Mutations in a nanobody designed against a Deinococcus DcrB-related protein

Target, the DcrB-related protein from Deinococcus: MTTQYRPAFRLLTLSSLLLSAAALAYTDATDGFSVTAPTGWKQSSYPGTSVVFLAPKTVSAFNPNINVLVQAVPAGVTLKDYDAVTLDQITKLITDGKLISKKAVTLDGLKATQLNYTGRQGQYKLYFTQTYALVGKKAYVLTGTTIQGQQAALQPVMDGFVGAFKAKR

Starting nanobody binder (numbered sequentially, not by an antibody scheme): QVQLVESGGGLVQPGGSLRLSCVDSRSISSYYTNNWYRQAPGKERELVAALNVFGVTKYADSVKGRFTISRDNAKNTVYLQMRDLKPEDTAVYYCNLGGPGPLREYPWGQGTQVTVSS

Predicted complex (target, then binder):
Amino acid sequence: MTTQYRPAFRLLTLSSLLLSAAALAYTDATDGFSVTAPTGWKQSSYPGTSVVFLAPKTVSAFNPNINVLVQAVPAGVTLKDYDAVTLDQITKLITDGKLISKKAVTLDGLKATQLNYTGRQGQYKLYFTQTYALVGKKAYVLTGTTIQGQQAALQPVMDGFVGAFKAKR
Amino acid sequence: QVQLVESGGGLVQPGGSLRLSCVDSRSISSYYTNNWYRQAPGKERELVAALNVFGVTKYADSVKGRFTISRDNAKNTVYLQMRDLKPEDTAVYYCNLGGPGPLREYPWGQGTQVTVSS
Repeated sequence: MTTQYRPAFRLLTLSSLLLSAAALAYTDATDGFSVTAPTGWKQSSYPGTSVVFLAPKTVSAFNPNINVLVQAVPAGVTLKDYDAVTLDQITKLITDGKLISKKAVTLDGLKATQLNYTGRQGQYKLYFTQTYALVGKKAYVLTGTTIQGQQAALQPVMDGFVGAFKAKR
Repeated sequence: QVQLVESGGGLVQPGGSLRLSCVDSRSISSYYTNNWYRQAPGKERELVAALNVFGVTKYADSVKGRFTISRDNAKNTVYLQMRDLKPEDTAVYYCNLGGPGPLREYPWGQGTQVTVSS
């Protein structure tokens, strides 16, 4: 099994003398966004994503995580079009995938969709909370994942992460 | 559960052409971003081409204008058409699936060897 890593550190600029107590920002010039690492979470990488953050502790041997993925979309794709594709993917790609809720929200002031859904990955019964918006020819997709039943612990961290997200326009 | 099979590799002279195929036995690849990677001996695996669910393509700079990714949904097959092949294109070529959603290891294909030499 081969896992590809993106070099997560090539875009990170640190100014160590002035940022000792501040939350660590992640800026991705290539994909055009910035976020703030959740307090105590570790930055990591995963192929196909711009950045991943791992919770400081596992839950039932699973490592809760939050990631950002940026996907190119053709001109004219609407949020409603993206919703339809994403809902279809949940039913086709996620083992035992089941939508729990779909909400209209905002992401960096843009119209956005929040999907909450469950599924299974091997032995793990998982809960996903996903927020996405379209900016130009990009879709920004923010996904938080934890064990089913632990969503109450994940959601505040995810809400803070979504609240700190900035898309480059 | 996704099984991907690459084919179409071989030995070719510089300037030649090959078409690689990636067949998805479970008929789910149209719901993913479809990627071609390559790995030369002693080098890291690198992305060569991608085709996402919306039909948007991406290519490594080293292959732009020479390689074309496409999909035939009726055959559940993704192609990599390679033209004007160069010795530096020599590598094992792999297909795999990506896209939005929960993090997980998507299965790699077994790979197909492309060798460009005179």

All structures and binding changes described here were predicted by computation, and none was observed in an experiment.

Trial 1. With F54L+P102G+Y106D, binding would probably have been severely compromised. In the parent sequence, Phe54 of CDR2 lay against the target's Gln71, Val73, Pro74, Val77, Tyr82 and Val85, a largely nonpolar patch suited to a broad ring. In CDR3, Pro102 touched the target's Ile94 and Phe128, while Tyr106 only grazed its Tyr46. The variant could not be placed reliably. A smaller side chain at 54 and a looser CDR3 were plausible causes, but could not be separated.

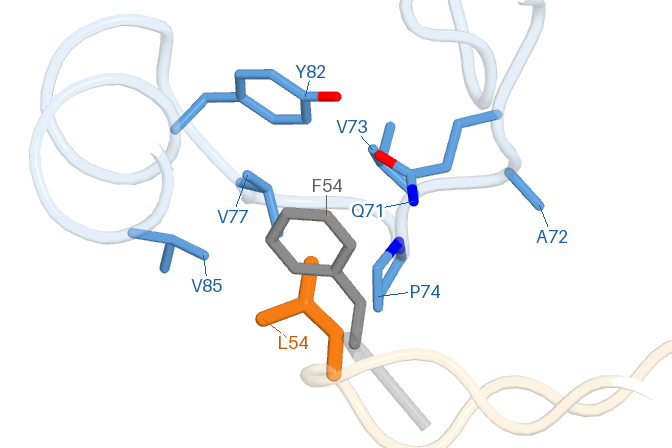
F54L beside target residues Gln71, Val73, Pro74, Val77, Tyr82 and Val85, with the old side chain gray, the new one orange and the target's residues blue. The close-ups each come from a single predicted structure, whose polar contacts are dashed; the text goes by what most predictions agree on, which may be fewer bonds.

Trial 2. Following Y31F+P100G, the binder was predicted to hold the target less tightly. Tyr31 of CDR1 had rested on the target's helical Asp88, Lys92 and Leu93, with a backbone hydrogen bond to Gln89. Pro100 of CDR3 had covered the target's Leu69 and Gln71. No dependable pose emerged to show whether removing the hydroxyl near charged residues or the rigid proline ring mattered more.

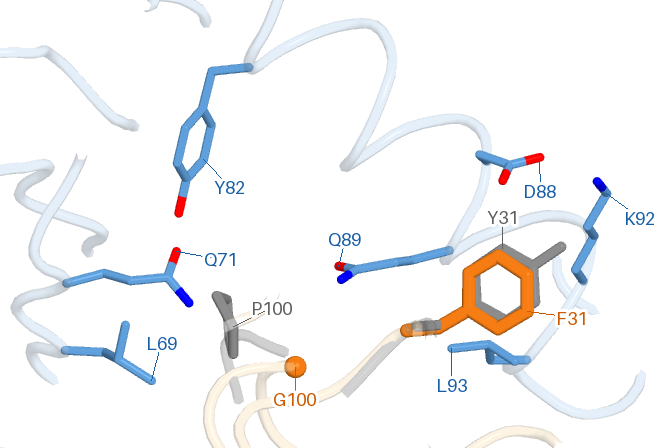
Y31F+P100G with target residues Leu69, Gln71, Asp88, Gln89, Lys92 and Leu93.

Trial 3. Introducing Y31Q+N52L+F54N greatly decreased the predicted affinity. Two aromatic contacts gave way to amides, and Asn52 of CDR2, which had hydrogen-bonded to the backbone of the target's Ala72, became a leucine incapable of that bond. The binding mode was uncertain, but the changes at 52 and 54 appeared to put nonpolar and polar groups each where the other had fitted.

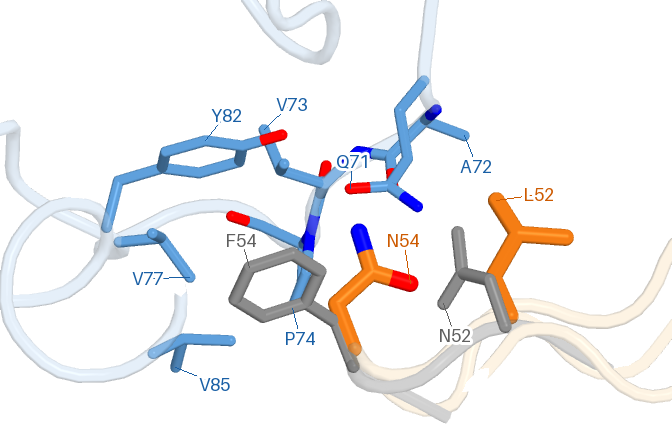
F54N and N52L, laid onto the parent's pose, near target residues Gln71, Ala72, Val73, Pro74 and Tyr82.

Trial 4. Under F54M, the modelled interface became much weaker. No reliable pose remained, and this time a single mutation was responsible. Methionine preserved the hydrophobicity of Phe54, which suggested that the target patch around Val73, Pro74 and Tyr82 also needed the shape of a flat, rigid ring.

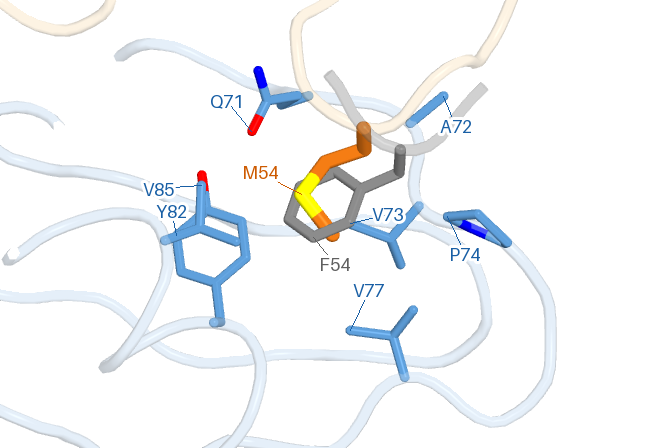
F54M with target residues Gln71, Val73, Pro74, Val77, Tyr82 and Val85.

Trial 5. Had Y31L+Y32H+F54L been adopted, binding would probably have suffered. The mutations replaced both CDR1 tyrosines that touched the target's Leu93 and again removed the ring at 54. The variant's position on the target was unresolved. The result agreed with a need for Phe54, although the CDR1 changes could also have contributed.

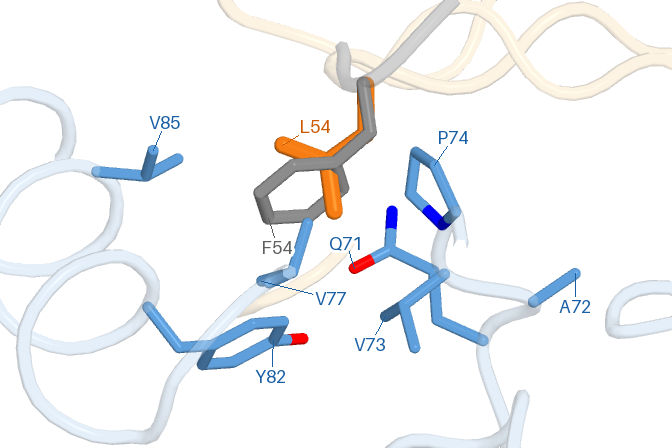
F54L with target residues Gln71, Ala72, Val73, Pro74, Tyr82 and Val85.

Trial 6. After N52H, the binder was expected to bind far less tightly, and it had no trustworthy pose. Histidine can donate a hydrogen bond, but its bulkier ring presumably could not meet the backbone of the target's Ala72 as the short amide of Asn52 had. Polarity alone seemed insufficient here.

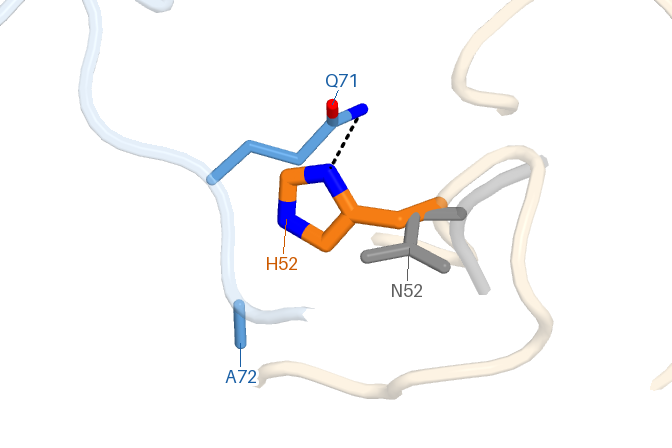
N52H beside target residues Gln71 and Ala72.

Trial 7. Introducing G101W increased the predicted affinity. Gly101 of CDR3 had barely reached the target's Asn67, Tyr117, Gln130 and Thr143. Tryptophan packed against Tyr46, Phe128, Thr143 and Thr145 of the target and hydrogen-bonded to Thr145. The pose shifted, and the binder's Leu103 left the target's Val52 and Asn67. The indole, a large surface with one polar donor, apparently repaid that loss by filling space among aromatic and polar residues. This variant became the parent sequence.

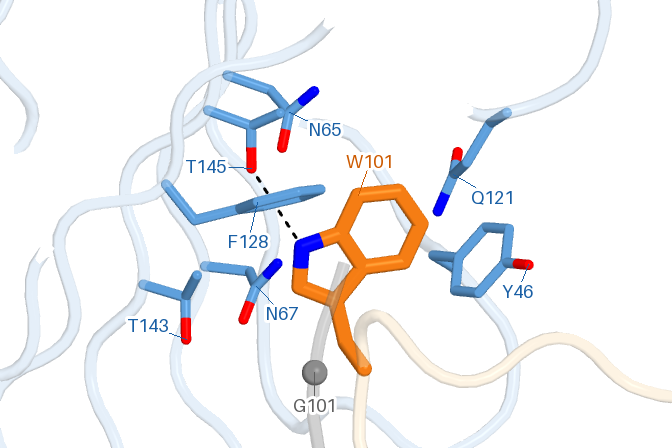
G101W among target residues Tyr46, Asn67, Phe128, Thr143 and Thr145.

Trial 8. Under Y32T+T33E, the computed interface became stronger. Thr32 of CDR1 kept the contact that tyrosine had made with the target's Leu93, so a ring was evidently dispensable there. Thr33 had skimmed the target's Gln71, and Glu33 found no lasting partner. The binder shifted again, but these contacts did not explain the gain. Both mutations were carried forward.

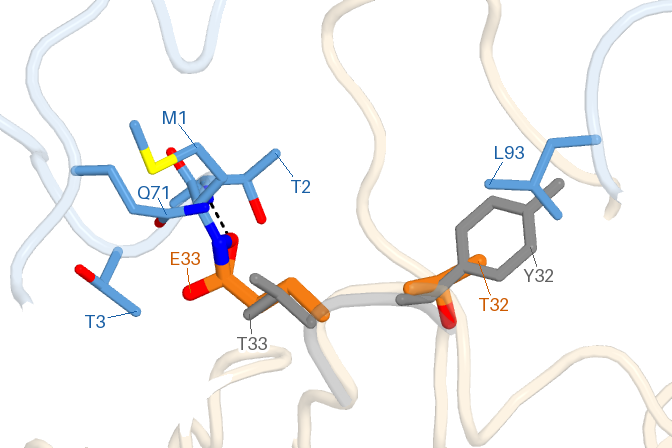
Y32T+T33E with target residues Met1, Thr2, Thr3, Gln71 and Leu93.

Trial 9. With Y31R+G98V+P102A, binding would likely have been impaired. Arg31 formed a salt bridge with the target's Asp88 and kept the tyrosine's contacts with Gln89, Lys92 and Leu93. Position 98 of CDR3 had no stable contact before or after. Ala102 lay against the target's Tyr46 and Thr49, giving up the proline's packing on Ile94 and backbone hydrogen bond to Gln121. The new salt bridge, perhaps worth little beside the target's positive Lys92, was not enough to make the combination favorable.

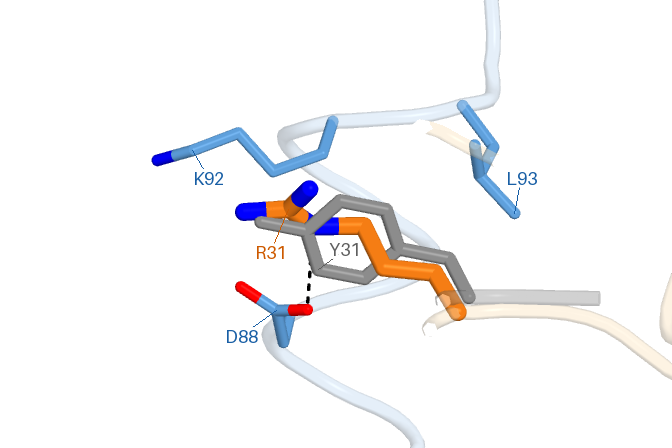
Y31R beside target residues Asp88, Lys92 and Leu93.

Trial 10. Following V56I+P102A+R104Y, the binder was predicted to bind less tightly. Ile56 of CDR2 touched the target's Ala72, Val73 and Pro74, just as valine had. Ala102 again moved to the target's Tyr46 and Thr49. Tyr104 of CDR3 packed on the target's Ile94 and Gln121 and hydrogen-bonded to Thr95. The pose shifted, and binder residues 103 and 104 lost their backbone hydrogen bonds to the target's Tyr46, although 102 and 105 gained bonds to it. The new contacts may not have compensated for this rearrangement.

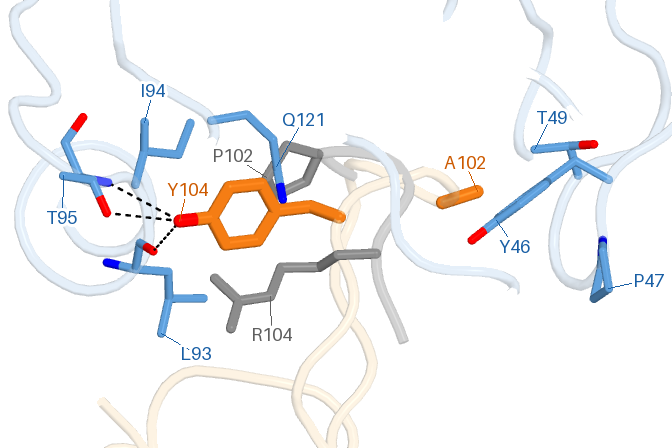
R104Y and P102A with target residues Tyr46, Thr49, Ile94, Thr95 and Gln121.

Trial 11. Introducing G99L decreased the predicted affinity. Neither glycine nor leucine at this CDR3 position made steady contact with the target. As the pose shifted, the binder's Trp101 lost the packing and hydrogen bond it had by then made with the target's Tyr117, and moved to Tyr46 and Asn65. The binder's Leu103 traded packing on Tyr46 for Leu93. In this loop, the added bulk seemed to displace its neighbors without finding a surface of its own.

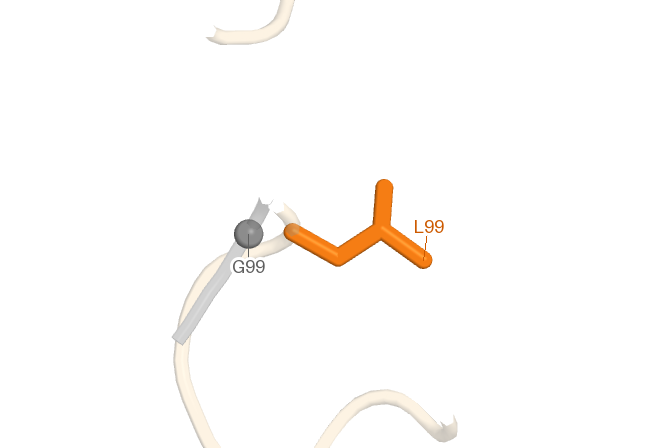
G99L, with no target residue close enough to be drawn.

Trial 12. Under R26I+V53K+L103F, the modelled interface became much weaker. Ile26 of CDR1 lost the arginine's marginal contact with the target's Lys92. Val53 of CDR2 had rested on the target's Val85, and lysine extended to Tyr82 as well, hydrogen-bonding to Thr86 and Gln89. Phe103 reached the target's Val52, Leu54 and Asn65 but lost the leucine's packing and backbone bond to Tyr46. In the shifted pose, the binder's Phe54 also left the target's Gln71. The larger side chains may have unseated established contacts, though no single mutation could be blamed.

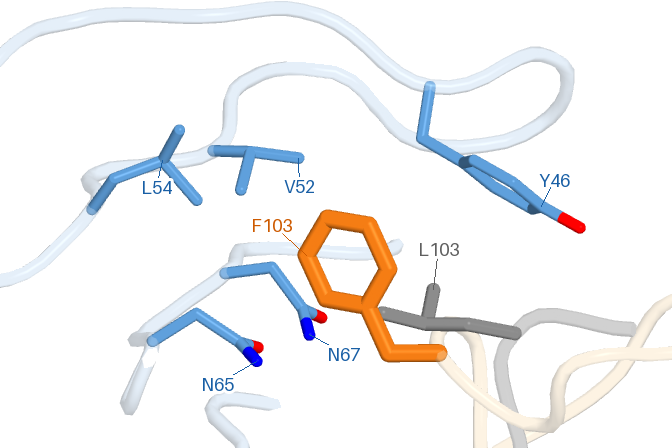
L103F with target residues Tyr46, Val52, Leu54, Asn65 and Asn67.

Trial 13. With G99L+P102A+R104K, binding would probably have been improved. Leu99 now packed on the target's Gln89 and Leu93. Ala102 gave up the proline's contacts and only brushed Ile94, Gln121 and Phe128 of the target. Lys104 kept the backbone bond to the target's Tyr46 and added a hydrogen bond to the backbone of Leu93. The binder's Trp101 lost its bond to the target's Tyr117 but gained a backbone bond to Asn67 and packing on Leu69, while the binder's Asn52 settled against the target's Gln71. Since G99L alone had been unfavorable, its companions may have let the loop bring leucine to the target helix. All three mutations entered the parent sequence.

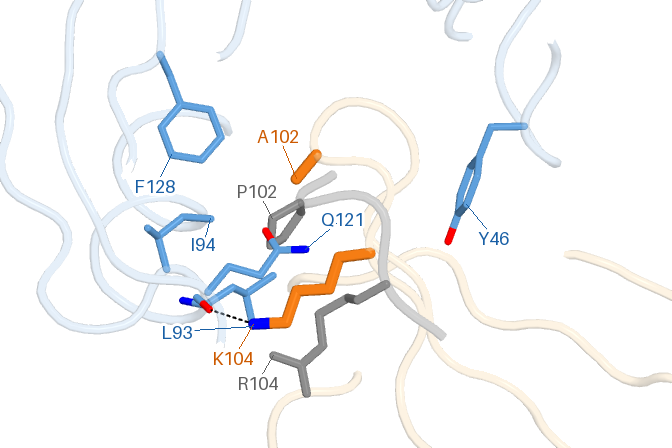
R104K and P102A with target residues Tyr46, Leu93, Ile94, Gln121 and Phe128.

Trial 14. After N52Q+L99I+L103F, the binder was expected to bind far less tightly. Gln52, one methylene longer than asparagine, kept a hydrogen bond to the target's Gln71 but lost its packing there and the bond to the Ala72 backbone. Branched Ile99 touched the target's Leu93 but no longer Gln89. Phe103 added contact with the target's Asn67, yet binder residues 103 and 104 both lost their backbone bonds to Tyr46. These conservative substitutions together appeared to spoil a closely fitted set of hydrogen bonds.

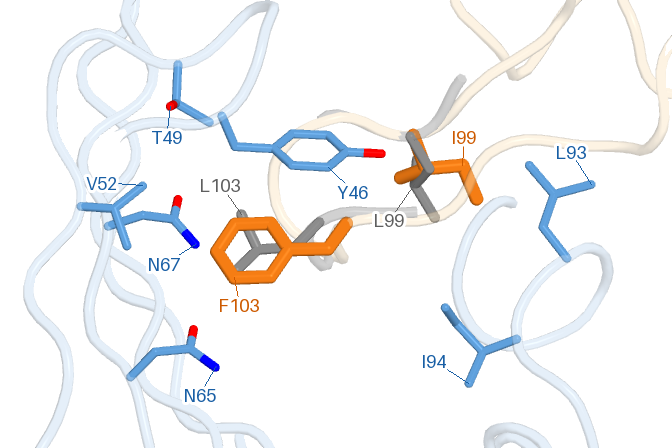
L103F and L99I with target residues Tyr46, Val52, Asn65, Asn67 and Leu93.

Trial 15. Introducing N52T+P100E lowered the predicted affinity. Thr52 scarcely reached the target's Ala72 and made neither of the asparagine's hydrogen bonds. Glu100 kept the proline's contact with the target's Gly48 and added Leu69, bringing a charge near a nonpolar side chain, while the binder's Trp101 lost its packing on the target's Gln89. Either mutation could have been costly, but the result again suggested that position 52 needed the reach and geometry of asparagine.

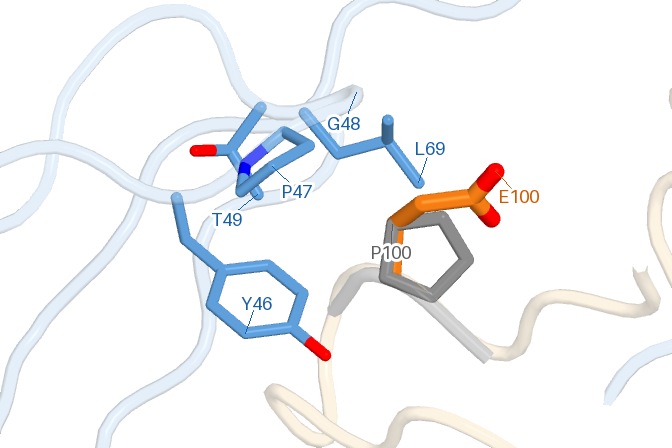
P100E with target residues Tyr46, Pro47, Gly48, Thr49 and Leu69.

Trial 16. Under F54W+L99K+A102M, the computed interface became weaker. Trp54 covered the same target patch as phenylalanine, adding contact with Asp81 and a hydrogen bond to Gln71, while the binder's Asn52 lost its own hold on Gln71. Lys99 abandoned the target's Gln89 and Leu93, and Met102 packed on its Ile94. The binder's Trp101 exchanged a hydrogen bond to the target's Gln89 for one to Tyr117. The losses at 52 and 99 probably outweighed the gains, leaving the merit of Trp54 alone unknown.

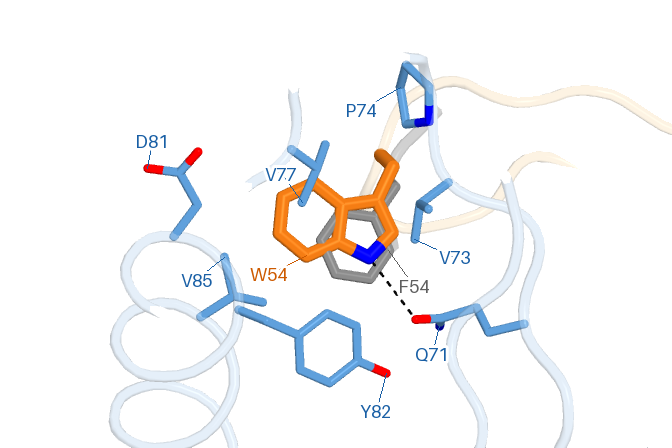
F54W with target residues Gln71, Val73, Pro74, Val77, Asp81, Tyr82 and Val85.

The best design came from trial 13 and carried Y32T+T33E+G99L+G101W+P102A+R104K. It had a confidently modelled interface and was predicted to bind far better than the starting nanobody.

Final sequence: QVQLVESGGGLVQPGGSLRLSCVDSRSISSYTENNWYRQAPGKERELVAALNVFGVTKYADSVKGRFTISRDNAKNTVYLQMRDLKPEDTAVYYCNLGLPWALKEYPWGQGTQVTVSS

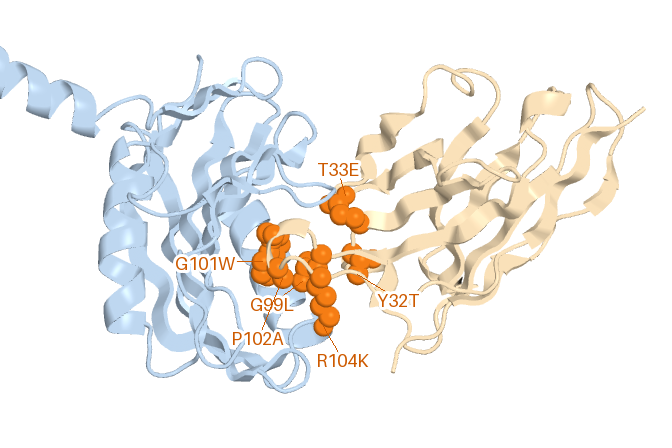
The whole final complex, with the target pale blue, the binder pale orange and the side chains that differ from the start as orange spheres.

In CDR2, the predictions favored phenylalanine at 54 on the target's nonpolar patch around Val73, Pro74 and Tyr82, and asparagine at 52 to bond with the target's Gln71 and Ala72 backbone. Valines at 53 and 56 supplied the flanking contacts. In CDR1, Tyr31 lay along the target helix from Asp88 to Leu93, and the smaller Thr32 sufficed beside it.

In CDR3, the predictions favored tryptophan at 101, which finally lay among the target's Leu69, Gln89, Ile94, Tyr117 and Thr143. Leu99 against the target's Leu93 was favored only in the company of Ala102 and Lys104. The best design also kept Pro100 and Leu103, with the backbone of binder residues 103 to 105 hydrogen-bonded to the target's Tyr46. The predictions argued against a nonaromatic residue at 54, any of the tested replacements for Asn52 and, less directly, phenylalanine at 103. Extra contacts were generally not favored when they came at the expense of these anchors.